# Fitting a minibinder to a Bacillota UPF0102 protein

Our target was B5G27_14420, a UPF0102 family protein from Bacillota. Its binding site combined one face of a helix, the edge of a beta sheet and the adjoining loops. The structures and effects presented here are computed predictions, plausible but never verified by measurement.

Target sequence: MAERRGSRFQEQQRKSTRQTGTDYERAAGYYLEQLGYEILEYNYRCRAGEIDLIAKDGEYLVFCEVKYRSDGRKGSPLEAVGAGKQRTIFRCAMFYLAEHHIDDVPCRFDVVGIEGAEVVHIKNAFAG

Starting minibinder, 63 residues: EVSFRIRILDKNGVTLFSLSLSEKQIEAIIEALEKTESSDKVERLKEFFKFLRLFLRQYKKKQ

Here is the predicted structure of the unmutated complex.
């Protein structure tokens, strides 16, 4: 009983955290769809890490990082994605391209930040 | 009084596009979409504006 209760708590905490991230990632996806993007996948995972959102913008394959904070007065989506995170996203993008047998497709990395009452979208935020 | 903002920037922080919507404007849009014949596009638009309303209301509570 106590061990199951502890396991249930950990599972509930994980589900709550995943659901909150999913809400922001879905909001980012809906936002991108209004710009004409086609959403291909949410939460892509590979051995190198994960990518929050993968979409098409015309001929571009877009790998998108979704950042979110409830405190829109402090912290900023303008804060650059750290070099380590950029490398992780790039490696995951390479795994995605290999898995889907994609060659010679222009690729782009975007950031969508949702902070307080604001969406900030940085197009082509970093190079691979 | 507090609006939801949408900004699109380039990598150098230059604003390419900016839009602000009040809660009243967001609610009016949702209401209009609810009166529109349902389709996948209409439902996705409704979900988008409902997220904006949610985030705006949450932001207001913390003020």
């Amino acid at each position: 009983m106590a061990e199951r209760r502890g396991s249930r708590f950990q599972e509930q905490q994980r589900k709550s955290t995943r659901q909150t991230g999913t809400d922001y990632e879905r909001a980012a996806g809906y936002y991108l769809e209004q710009l004409g993007y086609e959403i291909l996948e949410y939460n892509y995972r590979c051995r190198a890490g994960e990518i929050d959102l993968i979409a098409k913008d015309g001929e571009y394959l877009v790998f998108c990082e979704v950042k979110y904070r409830s405190d829109g007065r402090k912290g900023s989506p303008l804060e650059a994605v750290g070099a380590g995170k950029q490398r992780t996203i790039f490696r995951c993008a390479m795994f995605y391209l290999a898995e889907h047998h994609i060659d010679d497709v222009p690729c782009r990395f975007d950031v969508v930040g949702i902070e307080g009452a604001e969406v900030v979208h940085i197009k082509n935020a970093f190079a691979g | 009084e507090v609006s939801f903002r949408i900004r699109i920037l380039d990598k150098n922080g230059v604003t390419l596009f900016s839009l602000s919507l009040s809660e009243k404007q967001i609610e009016a849009i949702i209401e209009a979409l609810e009166k529109t014949e349902s389709s996948d596009k209409v439902e996705r638009l409704k979900e988008f504006f409902k997220f904006l309303r949610l985030f705006l209301r949450q932001y207001k509570k913390k003020q």

The binder's first strand paired with the target's sheet through the backbones of R5, R7 and L9, and both arginines formed salt bridges with target E118. Its second helix laid F48, F51 and F55 against the target's helix. Each candidate carried substitutions in the parent sequence, meaning the best binder so far.

## 1. F4Y/K62R

F4Y/K62R was worth a look, because it greatly impaired predicted binding. Binder F4 had rested against target A117, E118 and V119, while K62 only grazed target S70. The added hydroxyl may have fitted poorly, but the candidate could not be placed reliably enough to tell.

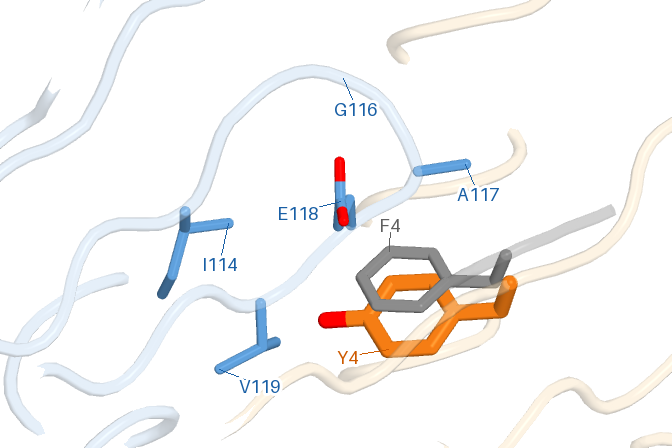
F4Y beside target A117, E118 and V119, with the old side chain gray, the new one orange and target residues blue. Here and below, any dashes link polar atoms that lie close in one sampled model; the text follows the consensus of the predictions, so the two can differ.

## 2. I6M/L9F

I6M/L9F sharply weakened modelled binding. On the binder's first strand, L9 had nestled against target V120 and I122, whereas I6 made little contact. No dependable complex emerged to show which substitution was responsible.

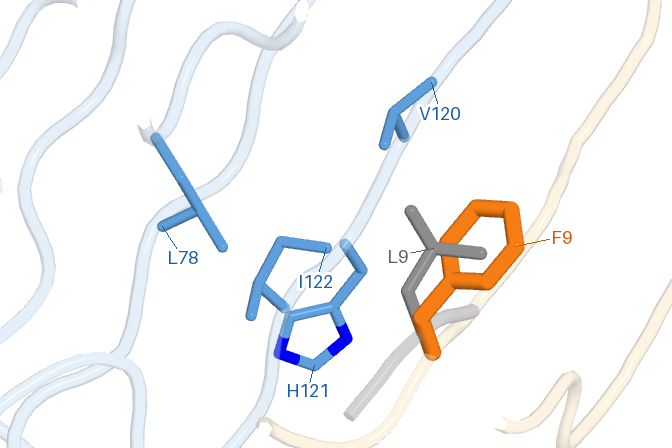
L9F near target V120, H121 and I122.

## 3. I8Q/R44N

In our computational screen, I8Q/R44N was predicted to strengthen binding. Binder Q8 gave up isoleucine's contact with target L35 but hydrogen-bonded to target H121, while binder F17 now covered L35. On the helix, N44 replaced a salt bridge to target E33 with a hydrogen bond and leaned on target Y30. Either substitution could have helped, and both entered the parent sequence.

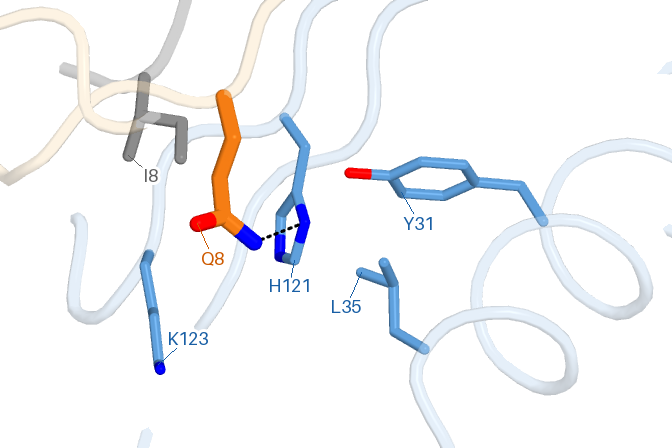
I8Q among target Y31, L35, H121 and K123.

## 4. F55Y/Q58D

The F55Y/Q58D variant lost much of its predicted affinity. Binder F55 had sat among target Y24, A27 and I114. Tyrosine kept I114 but left the two helix residues, hydrogen-bonding to the backbone of target G116. Binder F4, F17 and L45 also lost contacts. Position 58 had no lasting partner either way, so the hydroxyl seemed the likelier cause.

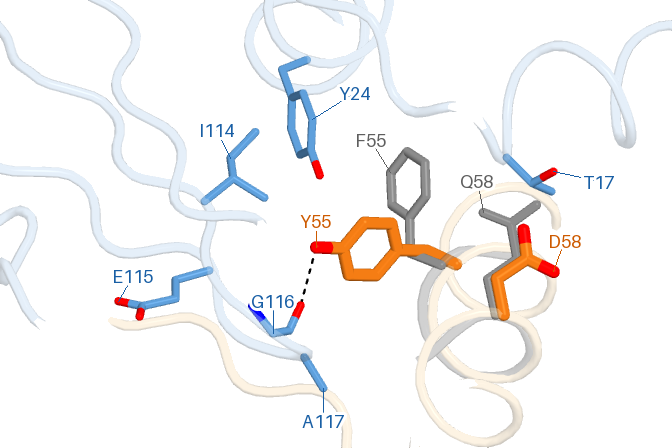
F55Y/Q58D with target Y24, I114 and G116, the old binder laid onto the new pose.

## 5. N44I/F51H

N44I/F51H deserved attention because it severely impaired computed binding. The candidate found no convincing placement. Isoleucine could not reproduce N44's side-chain hydrogen bond to target E33, and the smaller, more polar histidine may have covered target D23, R26, A27 and Y30 less well than F51.

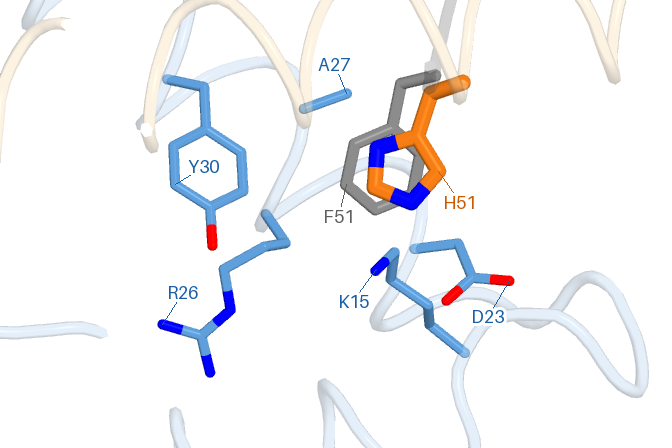
F51H laid onto the earlier design's pose, beside target D23, R26, A27 and Y30.

## 6. N44E/F48Y

N44E/F48Y greatly weakened predicted binding, and the geometry became uncertain. Glutamate might have repelled target E33, which had been N44's hydrogen-bond partner. Tyrosine added a hydroxyl where binder F48 had fitted against target Y30, Y31 and Q34.

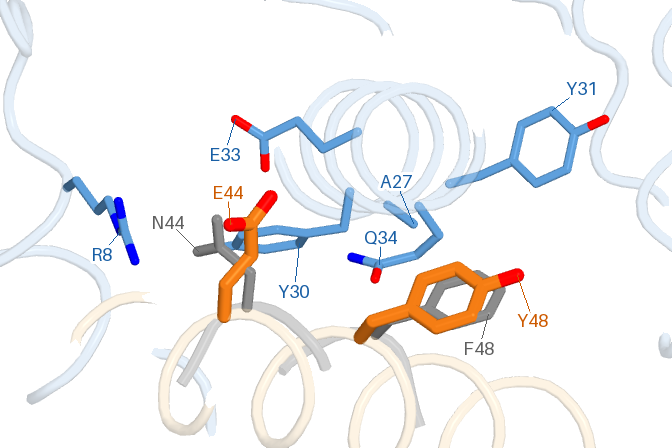
N44E/F48Y laid onto the earlier design's pose, near target Y30, Y31, E33 and Q34.

## 7. F4L/N44Q

Our screen predicted that F4L/N44Q would weaken binding considerably. Binder L4 touched target A117 but missed E118 and V119, which the ring had reached. Q44 still hydrogen-bonded to target E33 but left Y30, and binder F17 left target L35. Thinner packing at several places probably explained the loss.

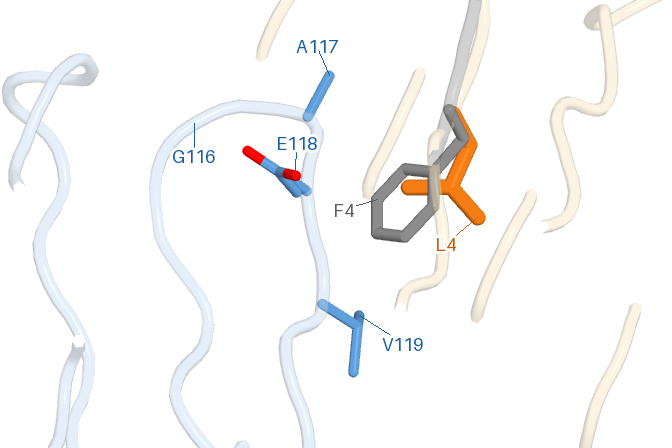
F4L beside target A117, E118 and V119.

## 8. L9F/E43D

The L9F/E43D variant lost predicted affinity. Binder F9 preserved the backbone hydrogen bonds and the contact with target V120, but lost target I122, suggesting that leucine's shape fitted better. Position 43 had no steady partner before or after. A new backbone bond from binder K11 to target K123 apparently did not compensate.

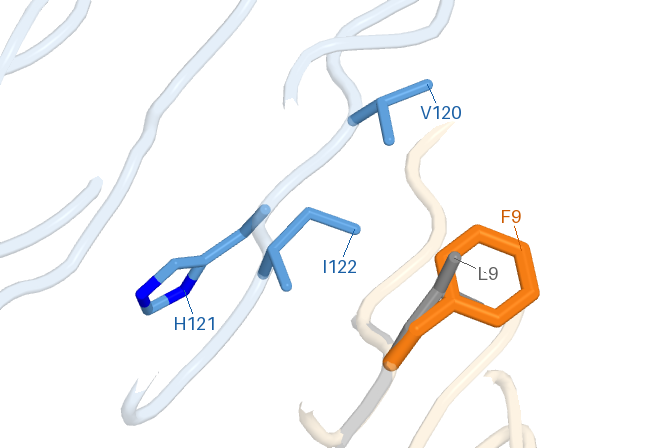
L9F alongside target V120, H121 and I122.

## 9. L9W/F55Y

L9W/F55Y merited a look, because it badly impaired modelled binding. Tryptophan added bulk where leucine had met target V120 and I122, and tyrosine added polarity near target Y24, A27 and I114. Either could have been disruptive, but the new arrangement was too uncertain to interpret.

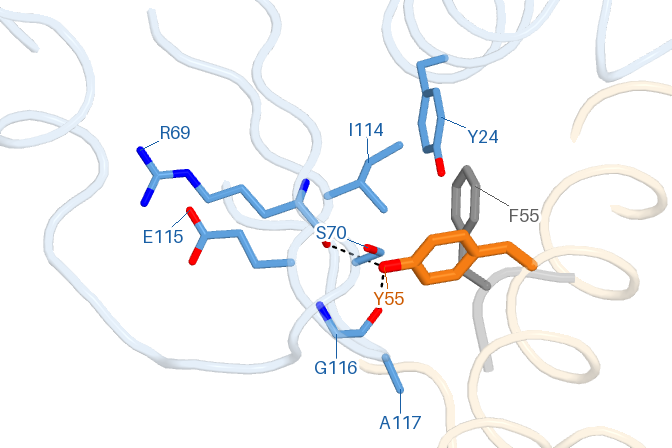
F55Y near target Y24, I114 and G116.

## 10. F48Y/Y59T

F48Y/Y59T weakened predicted binding by a wide margin. Binder Y48 retained phenylalanine's partners, target Y30, Y31 and Q34. The smaller T59 hydrogen-bonded to the backbone of target A117 but lost G116, and binder F17 left target L35. Lost packing or the cost of burying Y48's hydroxyl could have been responsible.

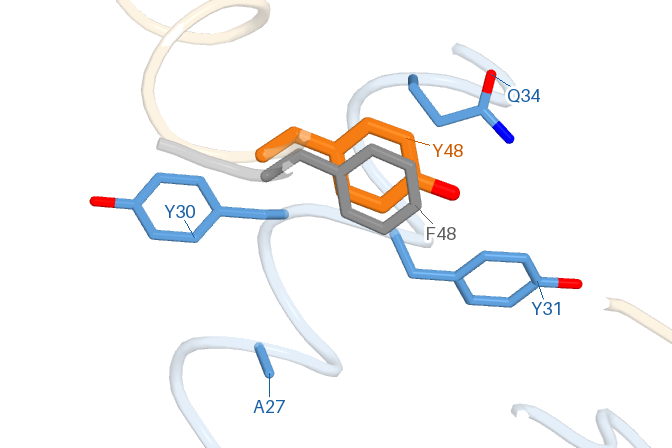
F48Y among target A27, Y30, Y31 and Q34.

## 11. K11L/E47A

In our screen, K11L/E47A was predicted to weaken binding. In the binder's loop, leucine touched target N124 where lysine had touched A125. Binder A47 kept glutamate's contact with target Y30. These small differences did not clearly explain the decline.

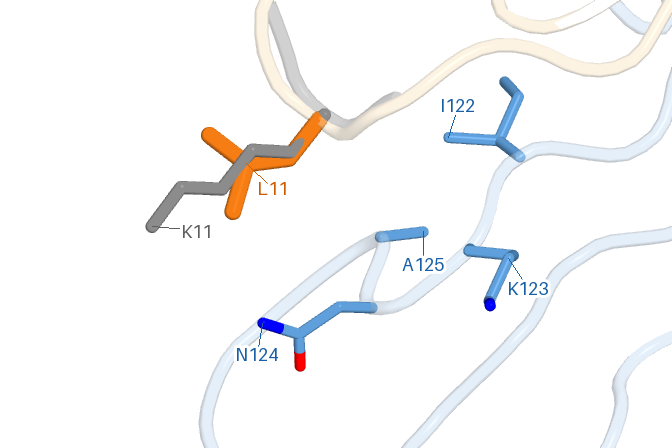
K11L beside target K123, N124 and A125.

## 12. N44K/F48V

The N44K/F48V variant suffered a large loss of predicted affinity and had no reliable bound arrangement. Valine was probably too small to replace F48 against target Y30, Y31 and Q34, although lysine may also have disturbed N44's fit beside target E33.

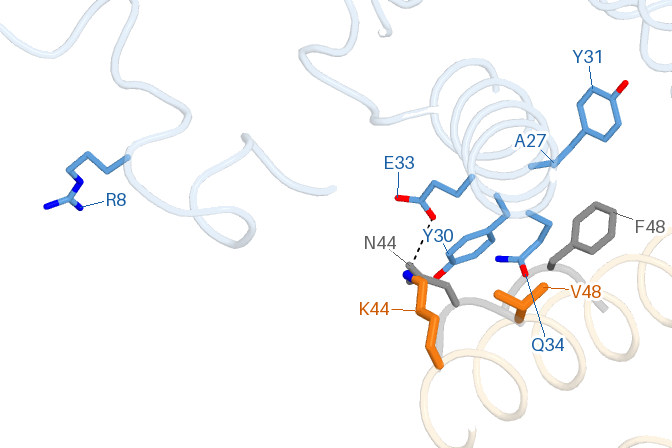
N44K/F48V near target Y30, Y31, E33 and Q34.

## 13. F4T/D40L

F4T/D40L was worth examining because it greatly impaired computed binding, leaving the binder's placement unresolved. Binder D40 had made no lasting target contact, so removing F4's ring from target A117, E118 and V119 was the more direct suspect, though this was not tested alone.

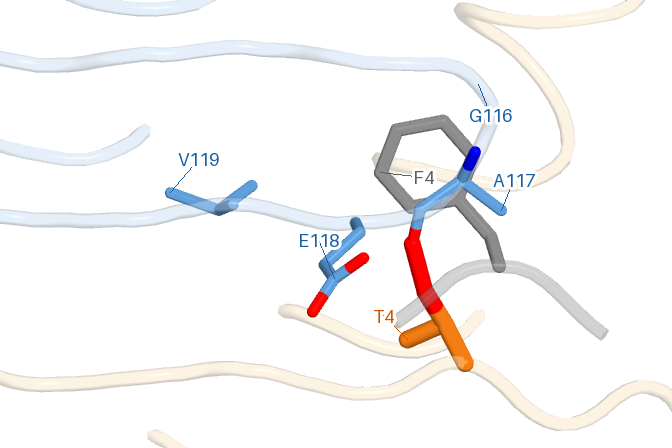
F4T beside target A117, E118 and V119.

## 14. Q8E/L9R

Q8E/L9R sharply weakened predicted binding. Binder E8 lost glutamine's hydrogen bond and packing with target H121. R9 kept the backbone pairing but lost target I122, bringing a charge to a hydrophobic patch that probably suited it poorly. Binder F17 and F48 also lost target L35 and Q34, respectively.

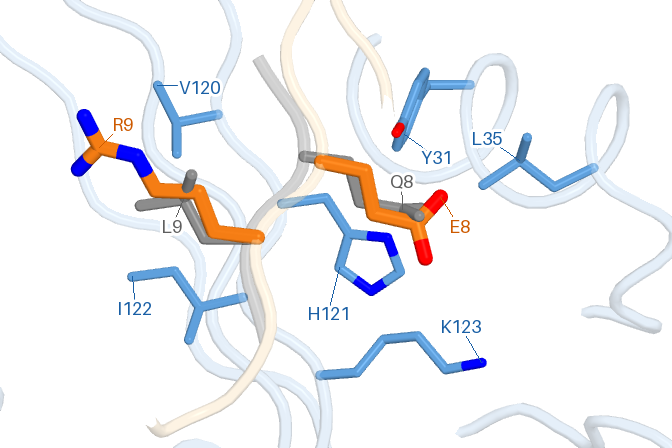
Q8E/L9R alongside target V120, H121, I122 and K123.

## 15. Q8E/K62S

Our calculations predicted weaker binding for Q8E/K62S. Binder E8 again kept target K123 but lost H121, and S62 gave up a marginal contact with target S70. Binder R7 gained target V120, while K11 and F17 lost target A125 and L35. Unlike glutamine, a charged glutamate side chain cannot donate a hydrogen bond, which may have mattered in both Q8E candidates.

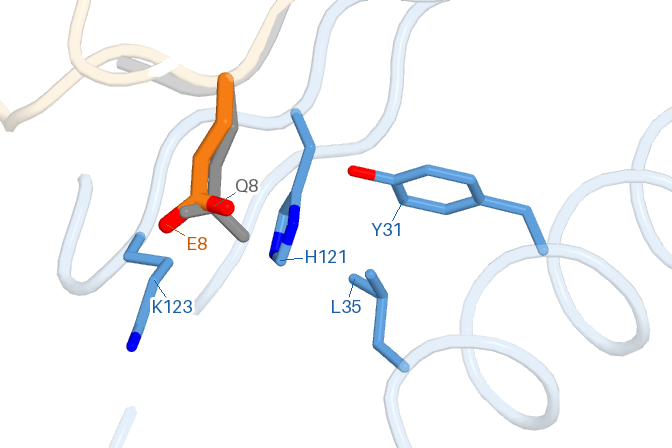
Q8E among target Y31, L35, H121 and K123.

## 16. K11R/F51Y

The K11R/F51Y variant gained predicted affinity. Where lysine had touched only target A125, binder R11 lay along N124, A125 and F126, hydrogen-bonding to both the backbone and side chain of N124. Binder Y51 kept phenylalanine's partners on the target's helix. Arginine's broad, donor-rich tip seemed the likelier contributor, but the substitutions were not separated, and both joined the parent sequence.

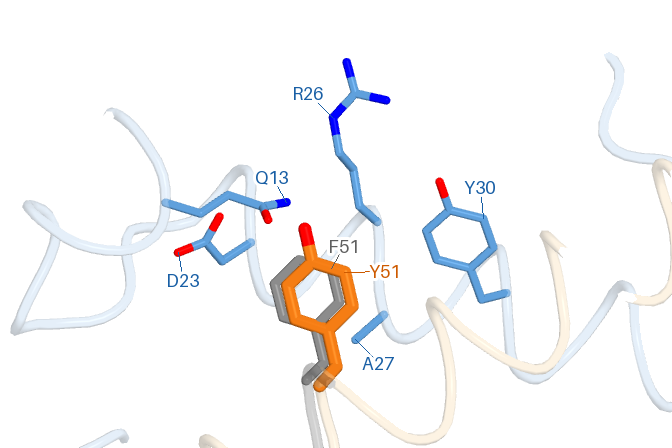
F51Y beside target D23, R26, A27 and Y30.

## 17. N44H/L45A

N44H/L45A was worth a look, because it improved predicted binding. Binder H44 kept the contact with target Y30 and the hydrogen bond to E33, and now also packed against E33. Position 45 only brushed target Q34 before and after. Histidine's polar ring may have filled the space better, though alanine could also have contributed. Both were kept.

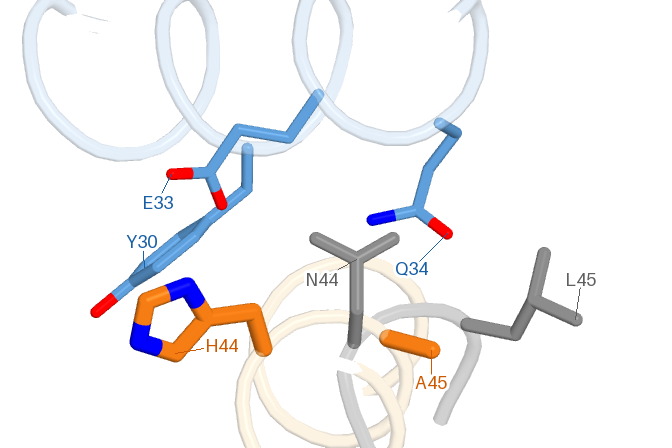
N44H/L45A near target Y30, E33 and Q34.

## What this target wants from a binder

That last candidate was the best overall, carrying I8Q/K11R/R44H/L45A/F51Y, and was predicted to bind far better than the starting design, with a confidently modelled interface.

Final sequence: EVSFRIRQLDRNGVTLFSLSLSEKQIEAIIEALEKTESSDKVEHAKEFFKYLRLFLRQYKKKQ

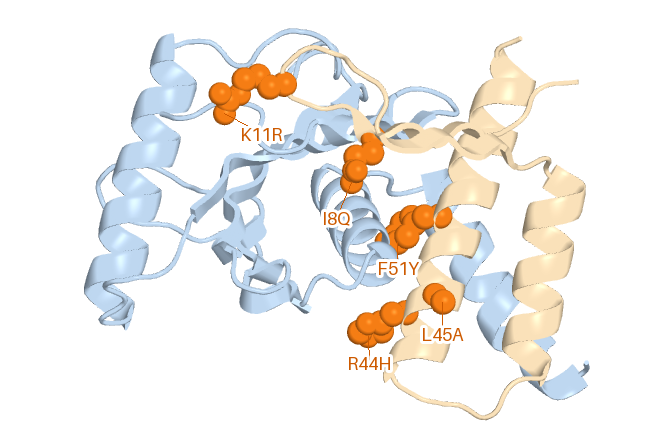
The final complex, with the target pale blue, the binder pale orange and side chains that differ from the start as orange spheres.

The predictions favored a binder strand paired with target A117 through K123, with R5 and R7 forming salt bridges to target E118. Along it, they favored phenylalanine at binder position 4, a neutral hydrogen-bonding glutamine at 8 and a compact, hydrophobic leucine at 9, followed by arginine at 11 to reach target N124. From the neighboring strand, binder F17 covered target L35.

On the binder's helix, they favored a compact polar residue at 44, such as histidine, reaching both target Y30 and E33. Beyond it, the aromatic row F48, Y51, F55 and Y59 stretched from the target's helix to its G116 and A117 loop.

Because substitutions came in pairs, the cautions remain inferences. The predictions argued against shrinking the interface aromatics, enlarging binder position 9 or putting glutamate at 8 or 44. They accommodated tyrosine at 51, but disfavored every candidate that placed it at 4, 48 or 55.